# Nanobody variants against a four-helix bundle protein

The target is a four-helix bundle protein from the Bacteroidota/Chlorobiota group.

Target sequence: MKENDLLTRTFTFGVNCLKFLRSLPNDPESKLIRFQLGKSATSIGANYEESQAGSSKADFKNKVKIALREARESNFWLRILEKLEGYDSEEFKALLNESAELKNILAAIVNNTKL

Starting nanobody, numbered sequentially along the chain: EVQLVESGGGVVQPGGSLRLSCAASGFTISSYDMYWYRQAAGIERELIASILKVGLTWYVDSVKGRFTISRDNSENTMYLQMNSLRAEDTGLYYCARYRPPPDDSGFASLETKYYWGQGTLVTVSS

A model of the two together, with the target as the first chain:
Amino acid sequence: MKENDLLTRTFTFGVNCLKFLRSLPNDPESKLIRFQLGKSATSIGANYEESQAGSSKADFKNKVKIALREARESNFWLRILEKLEGYDSEEFKALLNESAELKNILAAIVNNTKL
Amino acid sequence: EVQLVESGGGVVQPGGSLRLSCAASGFTISSYDMYWYRQAAGIERELIASILKVGLTWYVDSVKGRFTISRDNSENTMYLQMNSLRAEDTGLYYCARYRPPPDDSGFASLETKYYWGQGTLVTVSS
Repeated sequence: MKENDLLTRTFTFGVNCLKFLRSLPNDPESKLIRFQLGKSATSIGANYEESQAGSSKADFKNKVKIALREARESNFWLRILEKLEGYDSEEFKALLNESAELKNILAAIVNNTKL
Repeated sequence: EVQLVESGGGVVQPGGSLRLSCAASGFTISSYDMYWYRQAAGIERELIASILKVGLTWYVDSVKGRFTISRDNSENTMYLQMNSLRAEDTGLYYCARYRPPPDDSGFASLETKYYWGQGTLVTVSS
């Protein structure tokens, strides 16, 4: 079976974000971020996986565009957490870095997929 | 065992060129997405280029148009051609392959997210 690193990578990011989010406190701003980041982070892999099932370049590009928007949103919420004091663990830094890398990789796919 | 060995670093004047090599063993380089990182003194490693298994490439804006990633499957080697080098390109250059977590439990750090080489030093003299 052929390995697809980006499928695994986007799936793993979603899982790791959910595990990290379990550690957030239950104050109102943390509840907002838990919900929004949990949704956006898991949507990256969901949409990228759906893009692999499509039969046309246009469908592929459209699904990767959605994954890209979710990666940009995930990076946004993680950057917000970075500005709140207390989010400086190696786990957090790894998630923040991964969100930026996924954003850049997905953007390159969209930009290089010509219809 | 997965191993990556970088070479081709050196001292070069601004505007000069270098070609870095990343020799892979323990896997077939064309079957995986591959990455180049660099690390300037006092800064975290920065992803600068990638080549996906299917051949699609990506570059960070600061190197786009100056750097070219490629691979030679017969030599199981990835390359980074660096042109129009600038002082800010000085740093330790690493090649990397994504390292899936063994049980999907995630990864703890940038160091564990990839298989890394030892790095090759590029110095662009002022």

All structures and all changes in binding described here are computational predictions, and none has been checked by experiment.

## 1. F107W

The first candidate enlarges the binder's F107, a CDR3 residue that rests against target A94. Predicted affinity falls sharply, and the starting sequence remains the working design. The model cannot place this variant reliably, so the cause is uncertain, but the larger indole ring may not fit here.

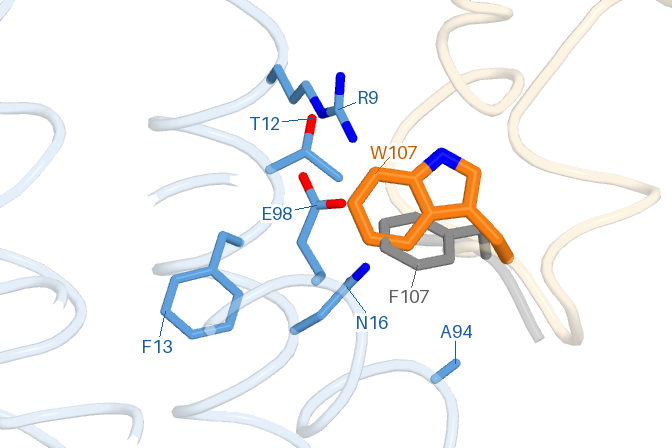
F107W beside target R9, T12, F13, N16, A94 and E98, with the old side chain in gray, the new one in orange and target residues in blue. The close-ups each come from a single predicted structure, whose polar contacts are dashed; the text counts only contacts that most of the models share.

## 2. K113V

Valine replaces K113 in CDR3, which forms salt bridges with target E98 and E101, hydrogen-bonds to N97 and lies near the like-charged R9. The mutation is predicted to be severely damaging and is dropped. No dependable binding mode emerges, probably because a short hydrocarbon side chain cannot pair with the glutamates.

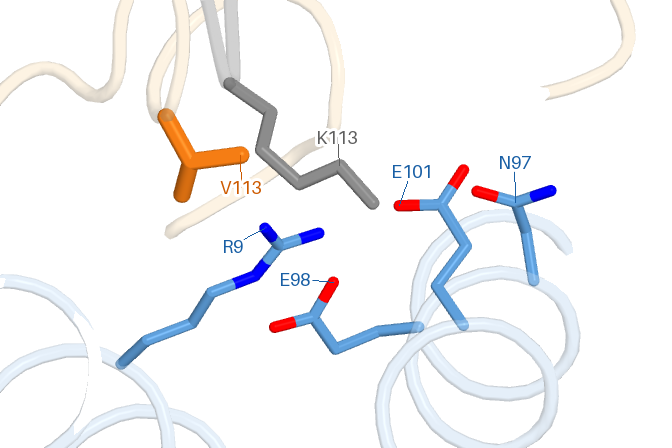
K113V laid onto the earlier design's pose, with target R9, N97, E98 and E101.

## 3. K113S

The same lysine, paired with target E98 and E101, becomes serine. By the model, this candidate is far less likely to bind, and K113 stays. The complex is again poorly defined. Polarity alone appears insufficient, which suggests that the position needs lysine's reach, its charge or both.

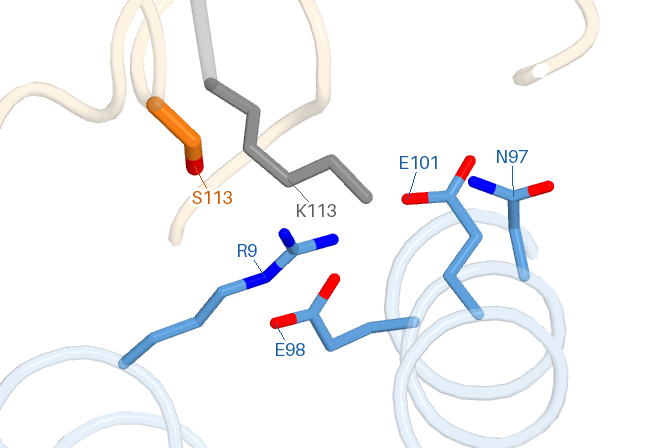
K113S with target R9, N97, E98 and E101.

## 4. Y98R

Arginine replaces Y98, a CDR3 residue lying against target D5 and R9. Predicted binding is greatly reduced, so the tyrosine is retained. The variant has no convincing placement. Although arginine could in principle pair with D5, it removes the aromatic surface and may be repelled by R9.

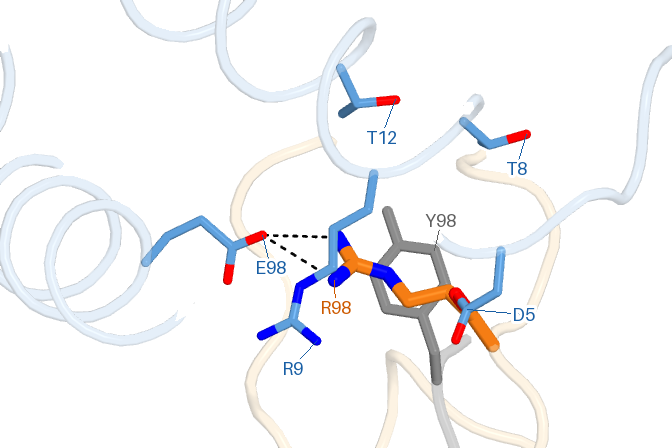
Y98R with target D5, T8, R9, T12 and E98.

## 5. D104Y

This candidate puts tyrosine in place of CDR3 residue D104, which only grazes target K19. Predicted affinity rises, and D104Y enters the working design. The new ring packs against target T8 and F11, probably burying helix surface that the short, charged aspartate cannot cover.

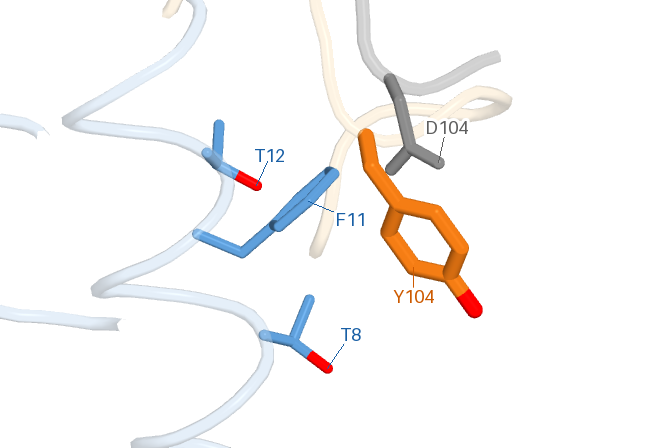
D104Y with target T8, F11 and T12.

## 6. G106S

Serine replaces G106 in CDR3, whose backbone hydrogen-bonds to target N16. Predicted binding is essentially unchanged, and the glycine is kept. S106 preserves that bond, while the binder's S105 gains a backbone hydrogen bond to target K19. A contact made through the main chain may depend little on so small a side chain.

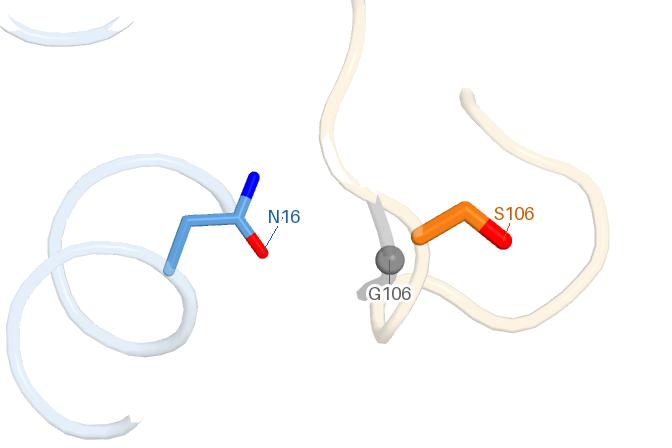
G106S with target N16.

## 7. P101V

The CDR3 proline P101, which sits against target T12, becomes valine. This is expected to reduce affinity and is not carried forward. V101 makes no persistent target contact. The binder's Y104 shifts from target T8 to T12, V15 and K19, while binder Y98 loses T8 and G106 loses its bond to N16. Proline may therefore both supply packing and shape the loop.

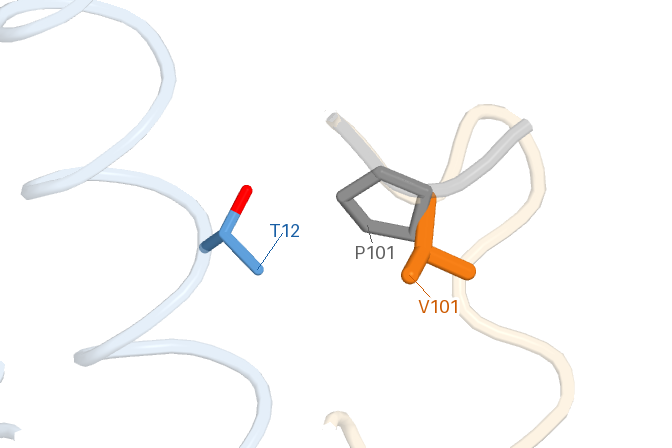
P101V with target T12.

## 8. K53F

Phenylalanine replaces K53 in CDR2, which hydrogen-bonds to the backbone of target E3. Predicted affinity falls, and the lysine remains. F53 lies against target K2 and N4, and the binder's Y32 gains contact with E3. Packing on this polar N-terminal stretch seems a poor exchange for a hydrogen bond and a positive charge near acidic residues.

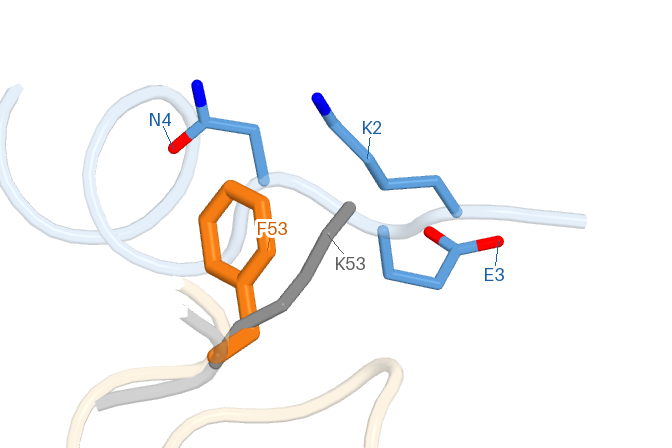
K53F with target K2, E3 and N4.

## 9. Y32K

In CDR1, lysine replaces Y32, which has only marginal contact with target D5. The mutation is predicted to be advantageous and joins D104Y in the working design. K32 forms a salt bridge with D5, and the neighbouring binder residue D33 gains a backbone hydrogen bond to the same aspartate. Charge complementarity is the likely benefit.

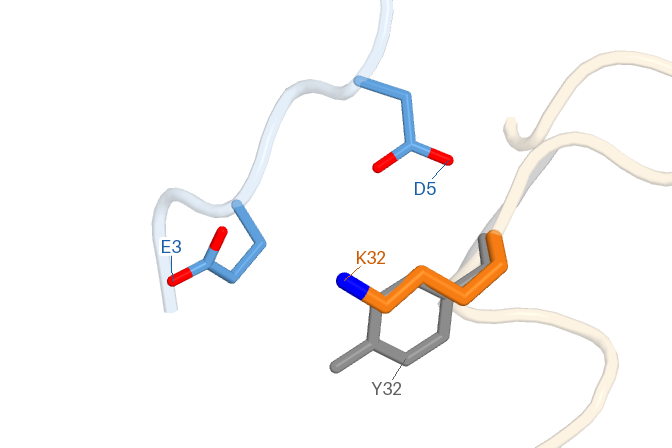
Y32K with target E3 and D5.

## 10. Y35I

Isoleucine replaces Y35 in CDR1, which hydrogen-bonds to target R9 and packs against I105. The model rates this candidate much less likely to bind, and it is set aside. No reliable complex is obtained. Isoleucine is hydrophobic, but its side chain cannot hydrogen-bond and is probably too short to reproduce the ring's packing.

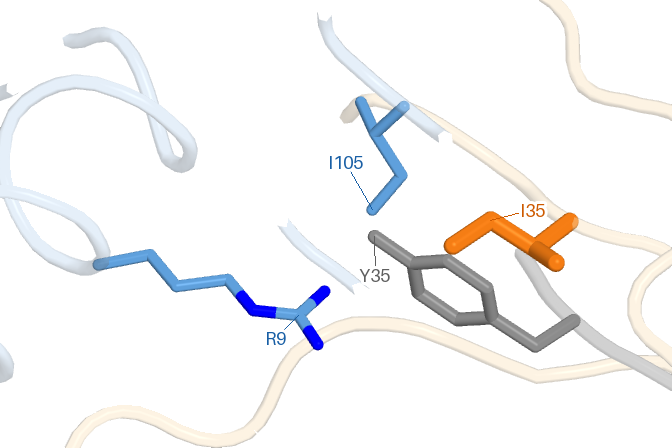
Y35I with target R9 and I105.

## 11. L56V

This candidate shortens CDR2 residue L56, which contacts target I109 and N112, to valine. Predicted binding is improved, and the working design takes on L56V. V56 keeps those contacts and adds target A108, although hydrogen bonds from the binder's T57 backbone to N112 and from its K113 to N97 are lost. The compact, branched side chain may sit more snugly on the helix, but the mixed contact changes do not fully explain the gain.

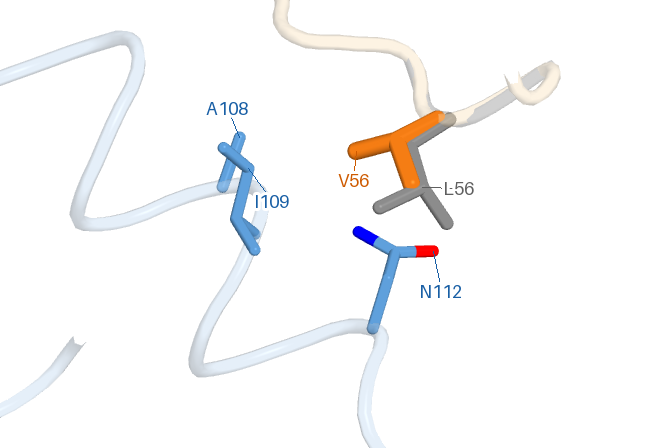
L56V with target A108, I109 and N112.

## 12. Y35D

The binder's Y35, still engaging target R9 and I105, now becomes aspartate. Predicted affinity falls steeply, and the tyrosine stays. The model finds no trustworthy arrangement, despite the possibility of a salt bridge with R9. Together with Y35I, this suggests that the site needs both a long ring and a polar tip.

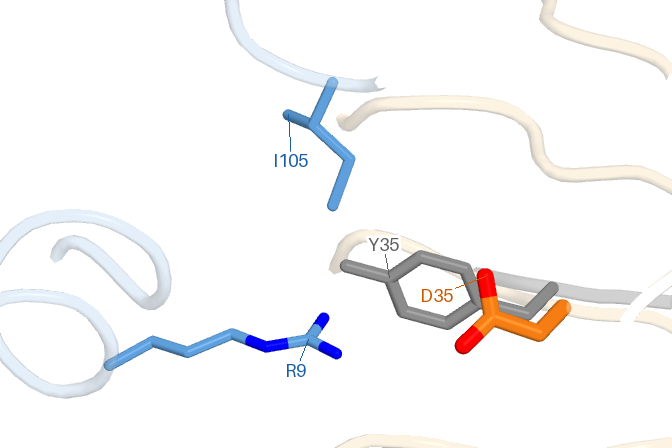
Y35D with target R9 and I105.

## 13. A108G

Glycine replaces the binder's A108, a CDR3 residue that merely brushes target A94. The mutation is predicted to be tolerated, with no clear gain, and is not adopted. G108 is just as peripheral, so the methyl group probably contributes little in this design.

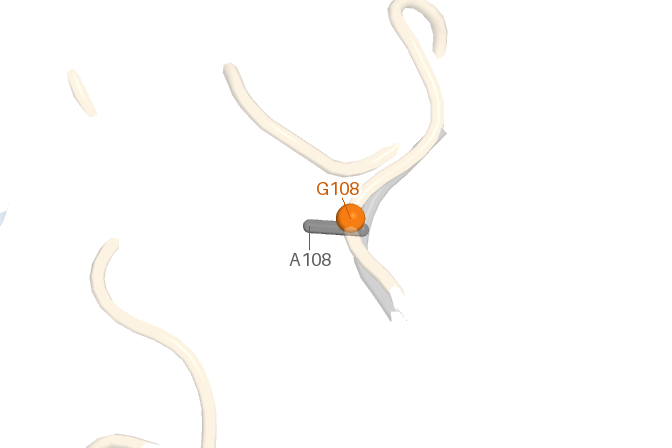
A108G in the binder, with no target residue close enough to be drawn.

## 14. Y98R

Y98R recurs in the updated working design, where the tyrosine contacts target D5, T8 and R9. It is again expected to reduce affinity greatly and is rejected. The binding mode is unresolved, as before. The intervening mutations apparently do not relieve the need for an uncharged ring beside R9.

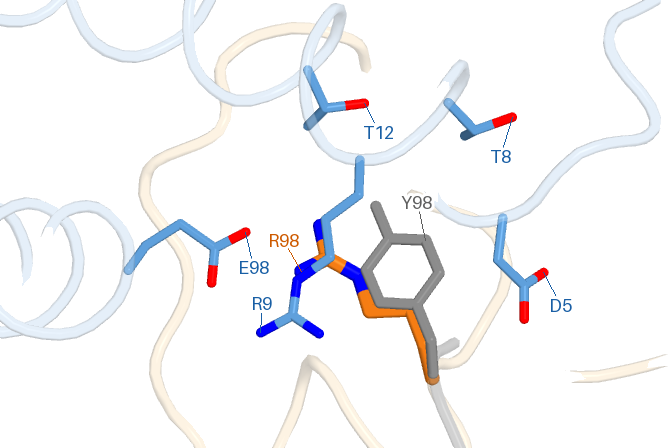
Y98R laid onto the earlier design's pose, with target D5, T8, R9, T12 and E98.

## 15. G106S

G106S also recurs, with the glycine backbone still bonded to target N16. Predicted affinity stays about level, and the working design keeps G106. This time S106 scarcely reaches N16, while the binder's S105 again gains a backbone hydrogen bond to target K19. The loss and the gain may offset each other.

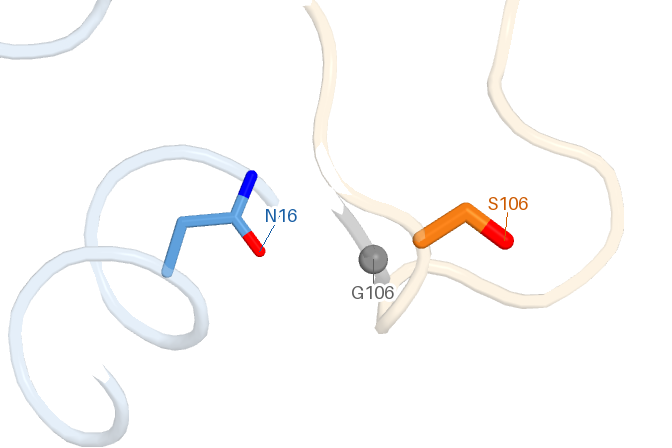
G106S beside target N16.

## 16. F107K

Lysine replaces the binder's F107, which now lies against target E90 and E91. By the model, this candidate is more likely to bind, and F107K is adopted. K107 packs against E91 without forming a salt bridge. The binder's Y104 moves from target T8 onto T12 and V15, its backbone hydrogen bond switching from T12 to K19, and binder G106 loses its bond to N16. A flexible, positive side chain may suit this acidic patch better than phenylalanine or the bulkier tryptophan, and the loop rearrangement may also contribute.

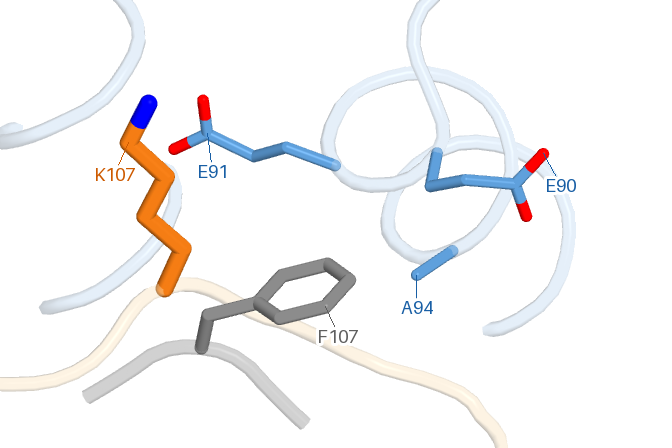
F107K with target E90, E91 and A94.

## Final design and target preferences

The best design carries Y32K, L56V, D104Y and F107K. Its predicted binding is greatly improved over the start, and its interface is modelled with confidence.

Final sequence: EVQLVESGGGVVQPGGSLRLSCAASGFTISSKDMYWYRQAAGIERELIASILKVGVTWYVDSVKGRFTISRDNSENTMYLQMNSLRAEDTGLYYCARYRPPPDYSGKASLETKYYWGQGTLVTVSS

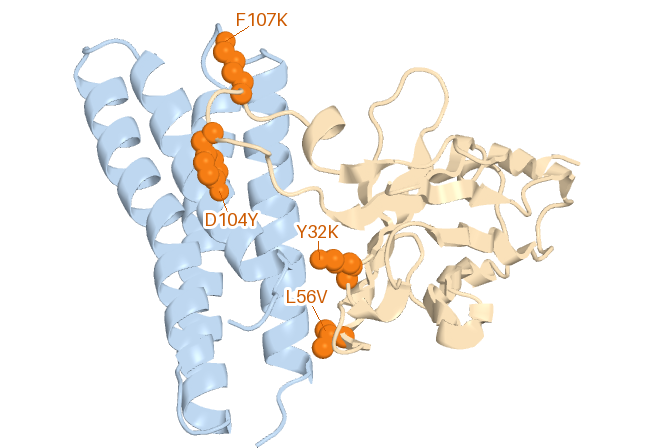
The final complex, with the target in pale blue, the binder in pale orange and the side chains that differ from the start as orange spheres.

The predictions favor an interface centred on target R9, E98 and E101. The binder needs tyrosine at 35 to span R9 and I105, tyrosine at 98 to cover D5, T8 and R9, and lysine at 113 to pair with the glutamates. Binder Y37 and Y114 add hydrogen bonds in this region, and L47, L52 and W58 pack along the target helix from E101 to I109, although no candidate tests them.

Around this core, the model prefers lysine at binder positions 32, 53 and 107, near target D5, E3 and E91 respectively. It also favors an aromatic ring at 104 against target F11, T12 and V15, proline at 101 against T12, and a compact valine at 56 against target A108 and N112. Small changes at binder 106 and 108 make little predicted difference.

The changes to avoid are shortening the binder's Y35 or K113, placing arginine at 98, exchanging P101 for valine, and introducing phenylalanine at 53 or tryptophan at 107.